# A nanobody against a carboxypeptidase regulatory-like domain

A histidine on a loop marks this site, offering a ring that can both pack against a partner and form hydrogen bonds. Beside it lie a face of strands and a loop rich in glycine. The target was a carboxypeptidase regulatory-like domain-containing protein from Blastopirellula, and the binder was a nanobody. All structures and outcomes here were computed, and none was measured.

Target sequence: MLLCAAVIVGLGAGCAGRNSNYPELAEVTGAVTVNGKPVENVSIMFDPESGGHASHGLTDAAGKFRLKYTGSTHGAELGPHKVTFIYGDADGPADVLPRKYADQTSSMNAEVTQEGPNEFTFDLKGK

Starting nanobody: QVQLVESGGGLVQPGRSLRLSCAASGYVDTDFYAAWYRQAPGKQRELVASITVGDLTKYADSVKGRFTISRDNGKNTVYLQMNSLKPEDTAVYYCNVYLSKYWGQGTQVTVSS

The two are predicted to dock like this:
């Protein structure tokens, strides 16, 4: 365990540097606003245009999020992503998200880079 | 590599209950977004229920109070408890995770007297 962790940090020369089950990831954070105002409890999905595995996050009370790839692993695959939004509160206001984002007829885009920073602000405009 | 396996469908009489299960495998993580959709013959696929992080749920009006979506993140499994079933609930039910990205093959639910 300790030896594999040291090798992963160092060079990836031994068994720890061989094919992992995850592609290279980068940390992603950001914020979501609706017509300029922060919104809590919006789910965000970054779906890589390459066809890889999506990453997801949830906005906090300040409208900020951090992406998770799977399990306890954070980040997203490198490259361009299609970004979609969902609000799942059945008892909440019906119009939290503008309709075109709520019904998935519109999306946004983001480019995740190895160098970063990967901080994205999404302002969802409309009714 | 990502697979969703639905189970629990069948033929039942009106007023009875069924519990659908959707087991996810691969890199899929059901603690983000999961949903059940259904499609009756000749109709468009429609959202039945969804659940997001923090267990925020949404239901189609036609199923509110009768259906309950839930999940067991330790088993990467999503459930749909369907009570007080009606003939109009007859459809193929599909598990969906990560919005529209991953879909199961579907399980048939038939409610008929």
């Amino acid at each position: 365990m300790l030896l594999c962790a040291a090798v992963i940090v160092g060079l990836g020369a031994g068994c720890a540097g061989r094919n992992s089950n995850y592609p290279e990831l980068a940390e992603v954070t950001g914020a979501v606003t609706v017509n300029g105002k922060p919104v809590e409890n919006v789910s965000i999905m970054f779906d890589p245009e390459s066809g890889g595995h999506a990453s997801h996050g949830l906005t906090d009370a300040a409208g900020k999020f951090r992406l998770k790839y799977t399990g306890s692993t954070h980040g997203a695959e490198l490259g361009p992503h299609k970004v979609t939004f969902i609000y799942g509160d059945a008892d909440g206001p019906a119009d939290v998200l503008p309709r075109k984002y709520a019904d998935q007829t519109s999306s946004m885009n983001a480019e995740v880079t190895q160098e970063g920073p990967n901080e994205f602000t999404f302002d969802l405009k409309g009714k | 590599q990502v697979q969703l396996v639905e189970s629990g469908g069948g033929l039942v009489q009106p007023g009875r209950s069924l519990r659908l299960s959707c087991a996810a495998s691969g890199y899929v993580d059901t603690d983000f977004y999961a949903a059940w959709y259904r499609q009756a013959p000749g109709k468009q696929r429609e959202l039945v229920a969804s659940i997001t992080v923090g267990d925020l749920t949404k239901y189609a009006d036609s199923v509110k109070g009768r259906f309950t979506i839930s999940r067991d993140n330790g088993k990467n499994t999503v459930y749909l408890q369907m009570n007080s079933l009606k003939p109009e609930d007859t459809a193929v039910y599909y598990c969906n995770v990560y919005l529209s990205k991953y879909w199961g093959q579907g399980t048939q639910v038939t409610v008929s007297s």

Residues are numbered sequentially along each chain, without an antibody numbering scheme. Each mutant was built on the running best and compared with it.

## The His53 and Lys68 loops and the strands between them

With K101R in CDR3, the binder's hold on the target was predicted to loosen. The binder's Lys101 had lain against the target's Asp47, His53 and Ala54, forming a salt bridge with Asp47 and a hydrogen bond to the backbone of Gly52. The arginine mutant could not be placed reliably. Arginine keeps the positive charge, so its longer reach and broad, flat tip may have fitted this spot poorly. Lysine stayed.

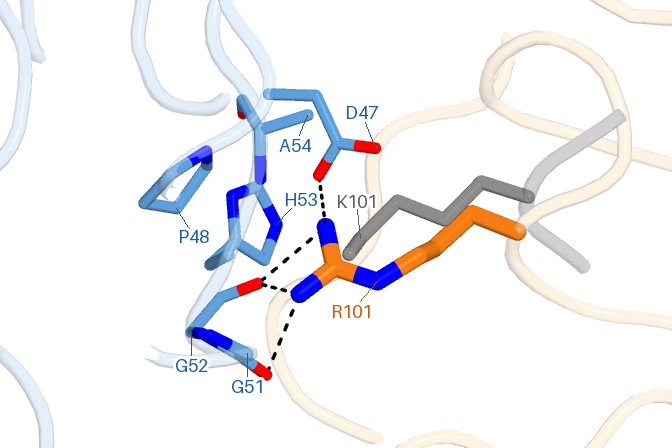
K101R is shown near the target's Asp47, Gly52, His53 and Ala54, with the old side chain gray, the new one orange and target residues blue. These views use one predicted model apiece and draw its polar contacts as dashes; a bond that most other predictions lack is treated as absent in the text.

D31Y in CDR1, together with Y102S in CDR3, likely disfavored complex formation. The binder's Asp31 had formed a salt bridge with the target's Lys68, and its Tyr102 had hydrogen-bonded to the target's His53. No dependable pose emerged for the mutant. Tyrosine lacks the charge for that bridge, and serine is probably too short to reach the histidine, so either edit could have been responsible. Neither was kept.

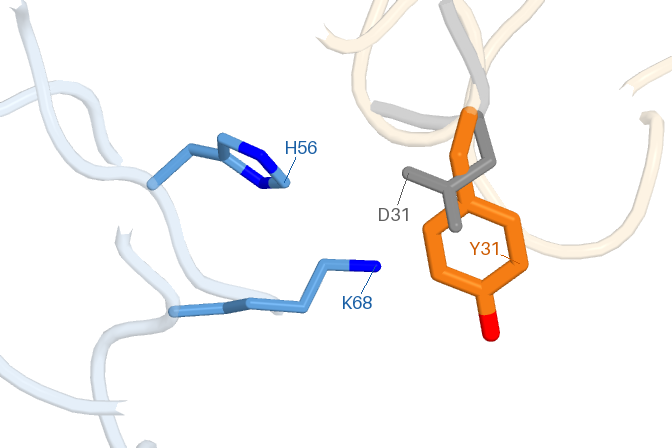
D31Y is shown near the target's His56 and Lys68, with the mutant laid onto the earlier design's pose.

The pairing of F32L in CDR1 with Y98F in CDR3 badly hurt predicted binding. The binder's Phe32 had rested on the target's strand residues Ser43, Ile44, Met45 and His56, and its Tyr98 on the target's His53, Ala54 and His56. One edit removed a ring and the other a hydroxyl. The mutant's position on the target was uncertain, and this pair alone could not show which loss mattered. It was discarded.

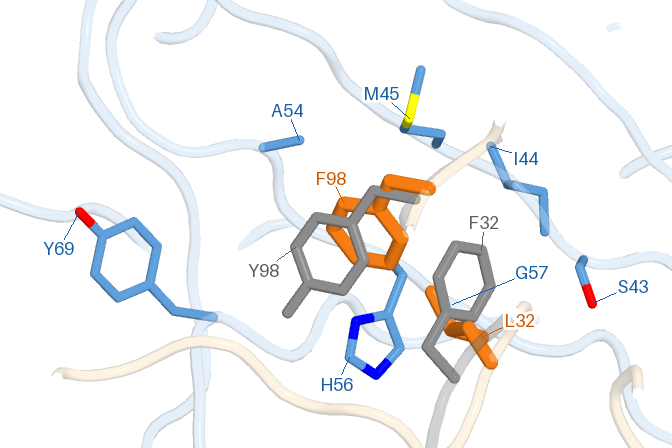
F32L and Y98F are shown with the target's Ser43, Ile44, Met45, Ala54 and His56.

With D31E in CDR1, the binder's grip was expected to stay about the same. Glutamate preserved the salt bridge to the target's Lys68 and also touched its His56, as the binder's Val53 now did. Meanwhile, the binder's Tyr27 lost packing on the target's Asn21 and Tyr22, along with a backbone hydrogen bond to His53. Either acid apparently served Lys68, and the other shifts may have canceled out. Asp31 was retained.

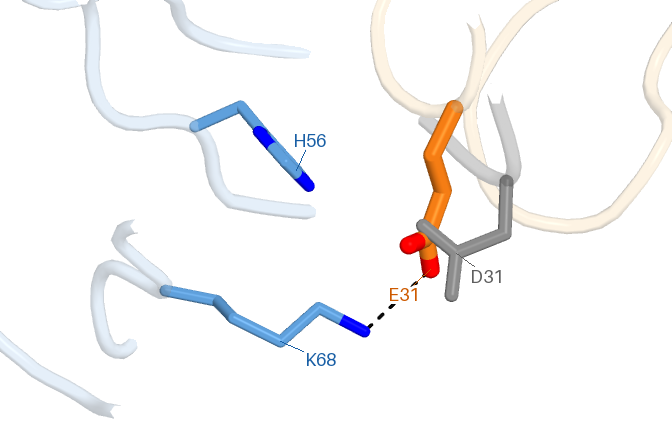
D31E is shown beside the target's His56 and Lys68.

Y98F alone likely left complex formation about unchanged. Phenylalanine kept the CDR3 ring against the target's His53, Ala54 and His56 and added Met45, while the binder's Tyr27 stopped packing on Asn21. The hydroxyl therefore seemed dispensable. This pointed to F32L, alone or in combination, as the source of the earlier large loss, perhaps because leucine covers the strands less fully than a flat ring. The running best kept Tyr98.

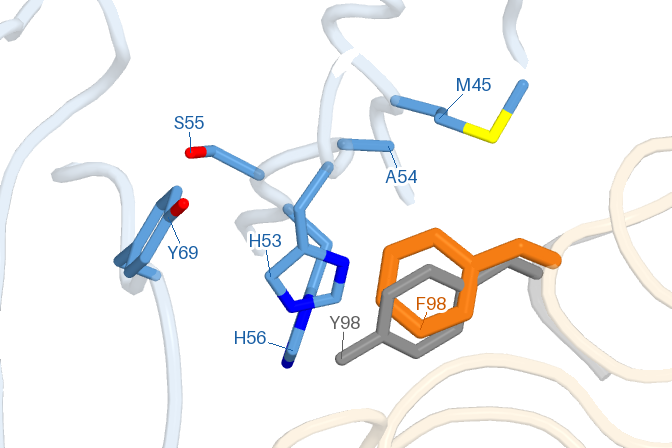
Y98F is shown with the target's Met45, His53, Ala54 and His56.

The combination of D29E in CDR1 and K58N in CDR2 helped predicted binding. Like the aspartate before it, Glu29 formed a salt bridge with the target's Lys68 and a hydrogen bond to the backbone of Gly71, although it no longer packed on Thr70. Binder position 58 only grazed the target's Gly88 and Ala90, whether as lysine or asparagine. These contacts did not explain the gain, and neither edit could be credited separately. Both entered the running best.

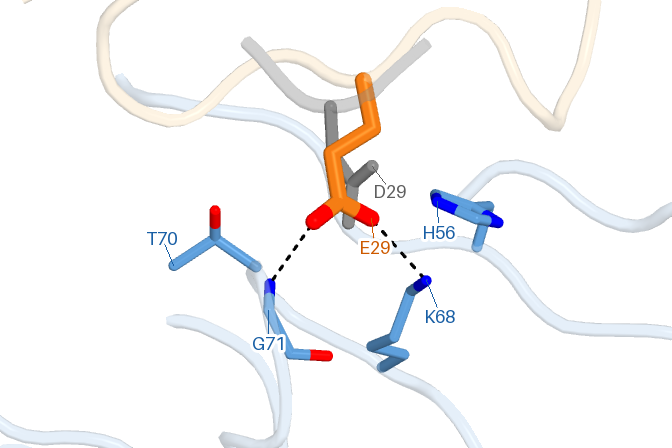
D29E is shown near the target's Lys68, Thr70 and Gly71.

## Around the Ile86 strand

Once D55G was present in CDR2, the modelled hold loosened sharply. The binder's Asp55 had made no consistent contact with the target, yet the glycine mutant had no trustworthy placement. Lost contacts could not account for this. Glycine allows much more backbone freedom, so one possibility is that the aspartate helped maintain the shape of CDR2. The edit was dropped.

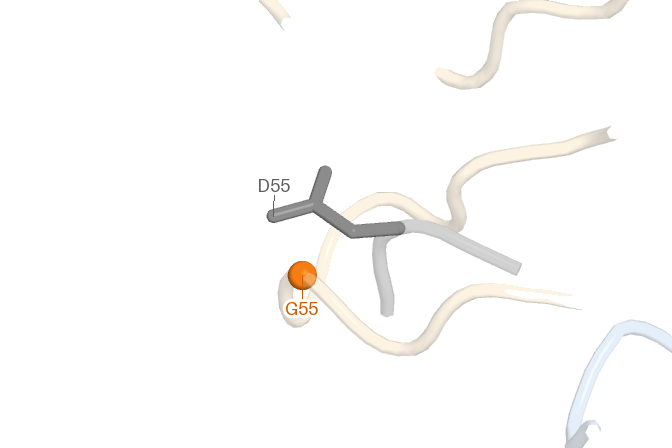
D55G is shown with no target residue close enough to be drawn.

T52H, also in CDR2, likely disfavored complex formation. The binder's Thr52 had hydrogen-bonded to the backbone of the target's Gly88, whereas histidine packed on Ile86 and Gly88 without that bond. Elsewhere, the binder's Glu29 gained packing and a hydrogen bond with the target's Thr70. Added contacts thus did not guarantee a better design, and a small polar side chain may simply have fitted better against this backbone. Threonine stayed.

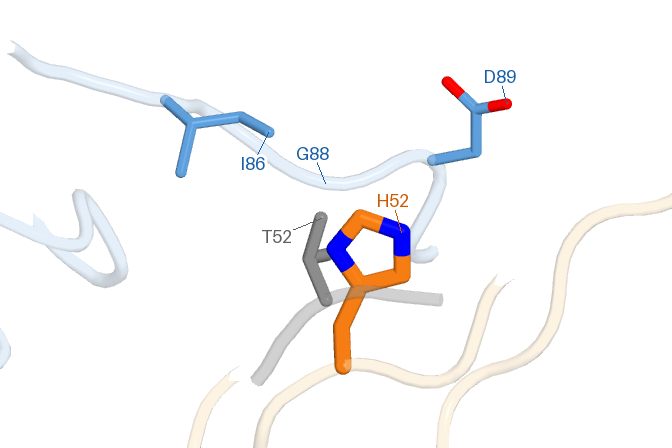
T52H is shown beside the target's Ile86, Gly88 and Asp89.

Combining Y33W in CDR1 with D55G in CDR2 greatly hurt predicted binding. The binder's Tyr33 had leaned on the target's Ile86, while Asp55 had no lasting partner, and the mutant could not be positioned with confidence. Because D55G had caused a large loss by itself, the result said little about tryptophan beyond its failure to rescue the design. Both edits were set aside.

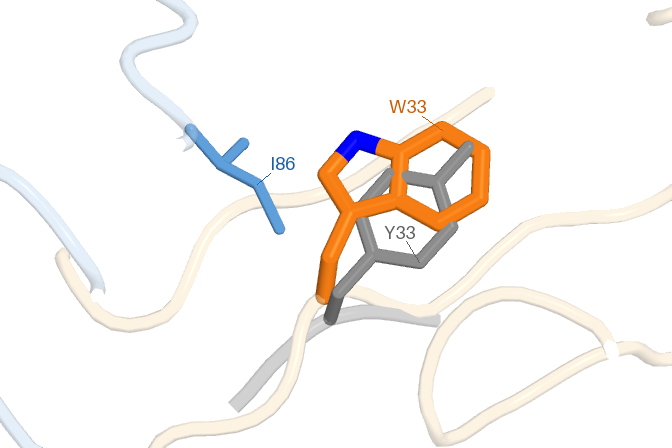
Y33W is shown next to the target's Ile86, with the mutant laid onto the earlier design's pose.

## The Tyr22 and Asp89 flanks

With Y27D in CDR1 and Y102N in CDR3, the hold was expected to loosen greatly. In the running best, the binder's Tyr27 lay against the target's Tyr22, His53, Tyr69 and Thr70, bonded to the backbone of Asn21, and used its own backbone to bond to Thr70. The binder's Tyr102 hydrogen-bonded to His53. The mutant gave no reliable pose. A short, charged aspartate would seem a poor match for those rings, but both edits removed a partner of His53, so the blame could not be divided. Neither was kept.

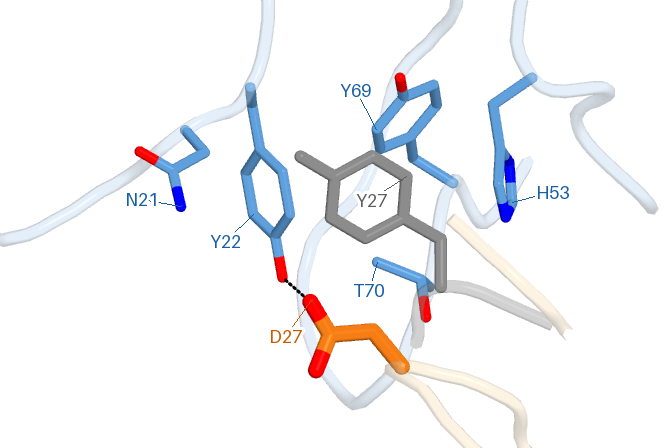
Y27D is shown among the target's Asn21, Tyr22, His53, Tyr69 and Thr70.

L56R in CDR2, together with L99I in CDR3, likely favored complex formation. The binder's Leu56 had touched the target's Tyr87 and Gly88, and arginine lay along Gly88 and Asp89 instead. At binder position 99, isoleucine kept leucine's contact with the target's Ile86 and added Gln104. A long, positive side chain plausibly suited the acidic loop, although no salt bridge appeared, and isoleucine's branching may have improved the fit on the strand. Their contributions were not separated, and both joined the running best.

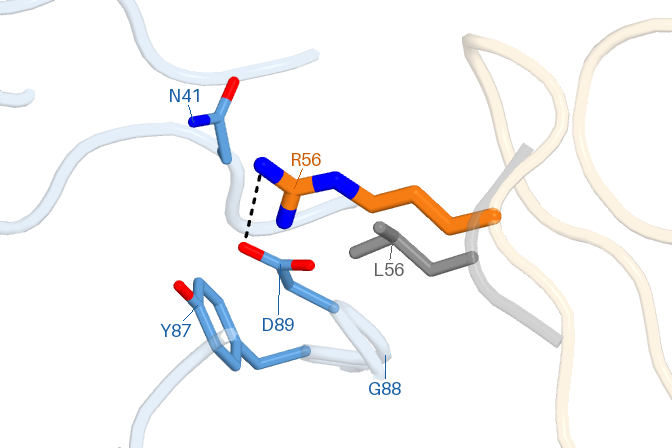
L56R is shown near the target's Tyr87, Gly88 and Asp89.

The pairing of Y33W in CDR1 with R56L in CDR2 severely hurt predicted binding. The binder's Tyr33 had contacted the target's Ile86, and its Arg56 the target's Gly88 and Asp89. The mutant's placement was unresolved. Leucine at position 56 had been compatible with earlier poses, which cast suspicion on the bulkier tryptophan, though Y33W was not tested alone. The running best stood.

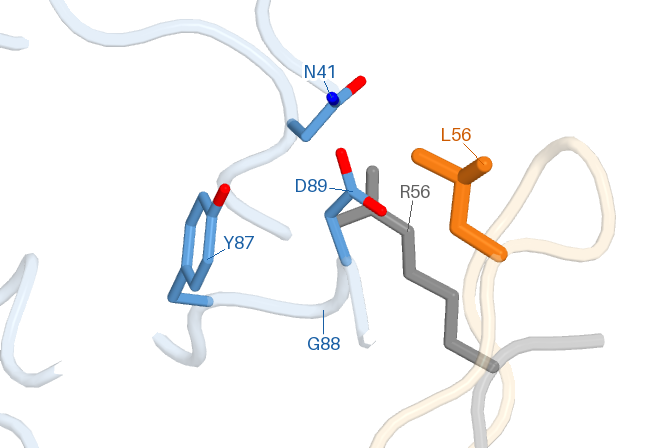
R56L is shown with the target's Asn41, Tyr87, Gly88 and Asp89.

With V28F in CDR1 and R56D in CDR2, the computed hold became far looser. The binder's Val28 had only brushed the target's His53, while Arg56 had packed on Gly88 and Asp89. No convincing arrangement was found for the mutant. Aspartate could have been repelled by Asp89, or phenylalanine could have crowded CDR1 near the histidine. Both edits were rejected.

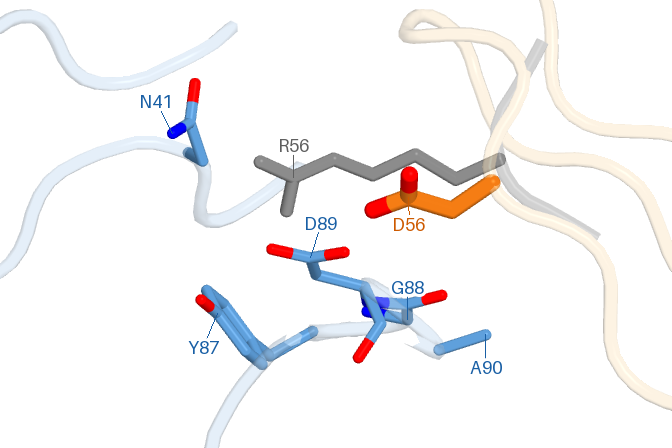
R56D is shown near the target's Gly88, Asp89 and Ala90, with the mutant laid onto the earlier design's pose.

E29Y in CDR1, combined with R56L in CDR2, likely disfavored complex formation. Tyr29 packed on the target's Thr70 but gave up glutamate's salt bridge to Lys68 and its bond to Gly71. Leu56 touched the target's Asn41 and Gly88, leaving Asp89. The binder's Tyr27 also lost its hydrogen bonds to Asn21 and Thr70, and its Tyr98 lost contact with His56. A new bond from the binder's Asn58 to the Tyr87 backbone, and packing of its Ile99 on Met45, apparently did not compensate. Either charge removal may have contributed, and neither edit was kept.

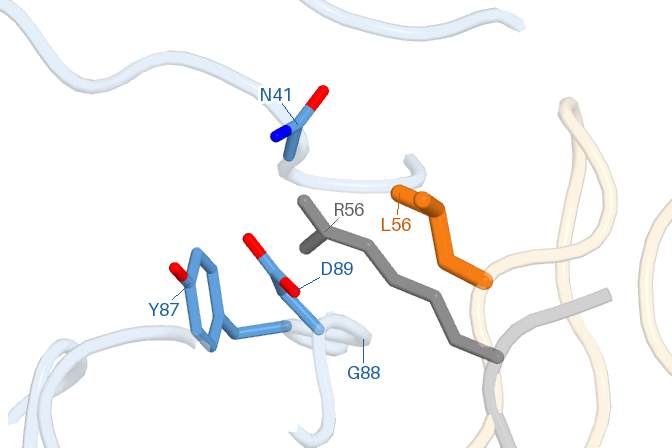
R56L is shown beside the target's Asn41, Gly88 and Asp89.

The Y27M edit in CDR1 helped predicted binding. In the running best at this point, Tyr27 packed on the target's Tyr22 and His53 and hydrogen-bonded to Asn21 and Thr70. Methionine gave up the Asn21 bond but extended the packing to Tyr69 and Thr70, while its backbone bonded to both His53 and Thr70. The binder's Thr52 also gained contact with the target's Ile86. A flexible, nonpolar chain may have settled among the target's rings more easily than a rigid tyrosine. Met27 was carried forward.

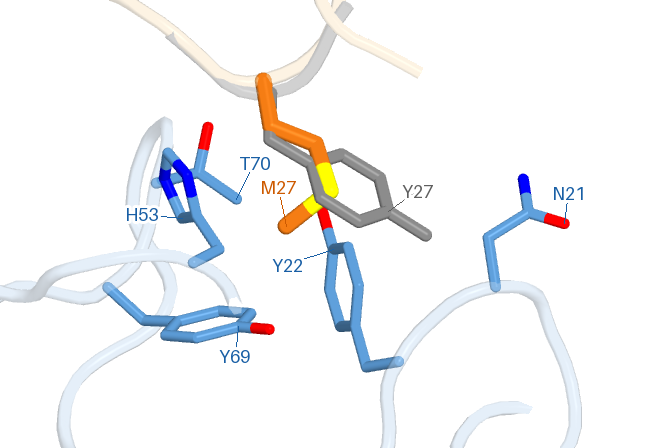
Y27M is shown among the target's Tyr22, His53, Tyr69 and Thr70.

With R56L in CDR2 and I99L in CDR3, the hold was predicted to loosen. Arg56 had by now stretched along the target's Tyr87 through Ala90 and hydrogen-bonded to the backbones of Asp89 and Gly92. Leucine lost those bonds and the Tyr87 contact. Leu99 kept the target's Met45 and Ile86 but lost Gln104. The binder's Phe32 also parted from Ile44, and its Thr52 from Ile86. This reversal supported Arg56 and Ile99 as a pair without ranking them, and both stayed.

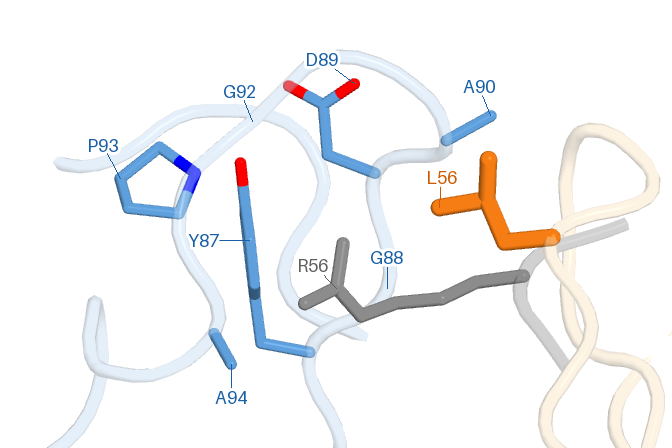
R56L is shown along the target's Tyr87, Gly88, Asp89, Ala90 and Gly92.

## What the target wants from a binder

The best design overall carried Y27M, D29E, L56R, K58N and L99I. It was predicted to bind far better than the starting nanobody, with moderate confidence in the modelled interface.

Final nanobody: QVQLVESGGGLVQPGRSLRLSCAASGMVETDFYAAWYRQAPGKQRELVASITVGDRTNYADSVKGRFTISRDNGKNTVYLQMNSLKPEDTAVYYCNVYISKYWGQGTQVTVSS

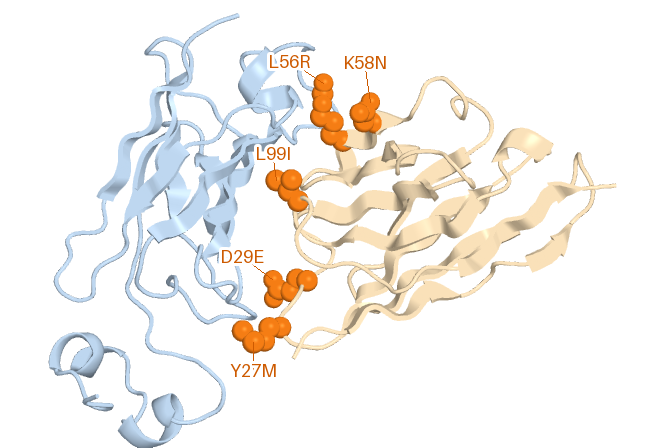
The whole final complex is shown with the target pale blue, the binder pale orange and the side chains that differ from the start as orange spheres.

The predictions favor surrounding the target's His53 with a flexible nonpolar side chain at binder position 27, an aromatic ring at 98 and lysine at 101, which also pairs with the target's Asp47. The binder's Tyr102 completes that group, although it was never changed alone. Across the target's strands, they favor keeping the binder's Phe32 and Tyr33, with a small threonine at 52. On the flanks, they favor an acid at binder position 29 facing the target's Lys68, and arginine at 56 along the Asp89 loop, accompanied by isoleucine at 99 on Ile86. Binder position 31 accepts either acid.

The clearest edits to avoid in the predictions are glycine at binder position 55, arginine at 101 and histidine at 52. Leucine at 32, tryptophan at 33, aspartate at 27 or 56, and removal of the acids at 29 or 31 also look unfavorable, but that evidence comes only from paired edits.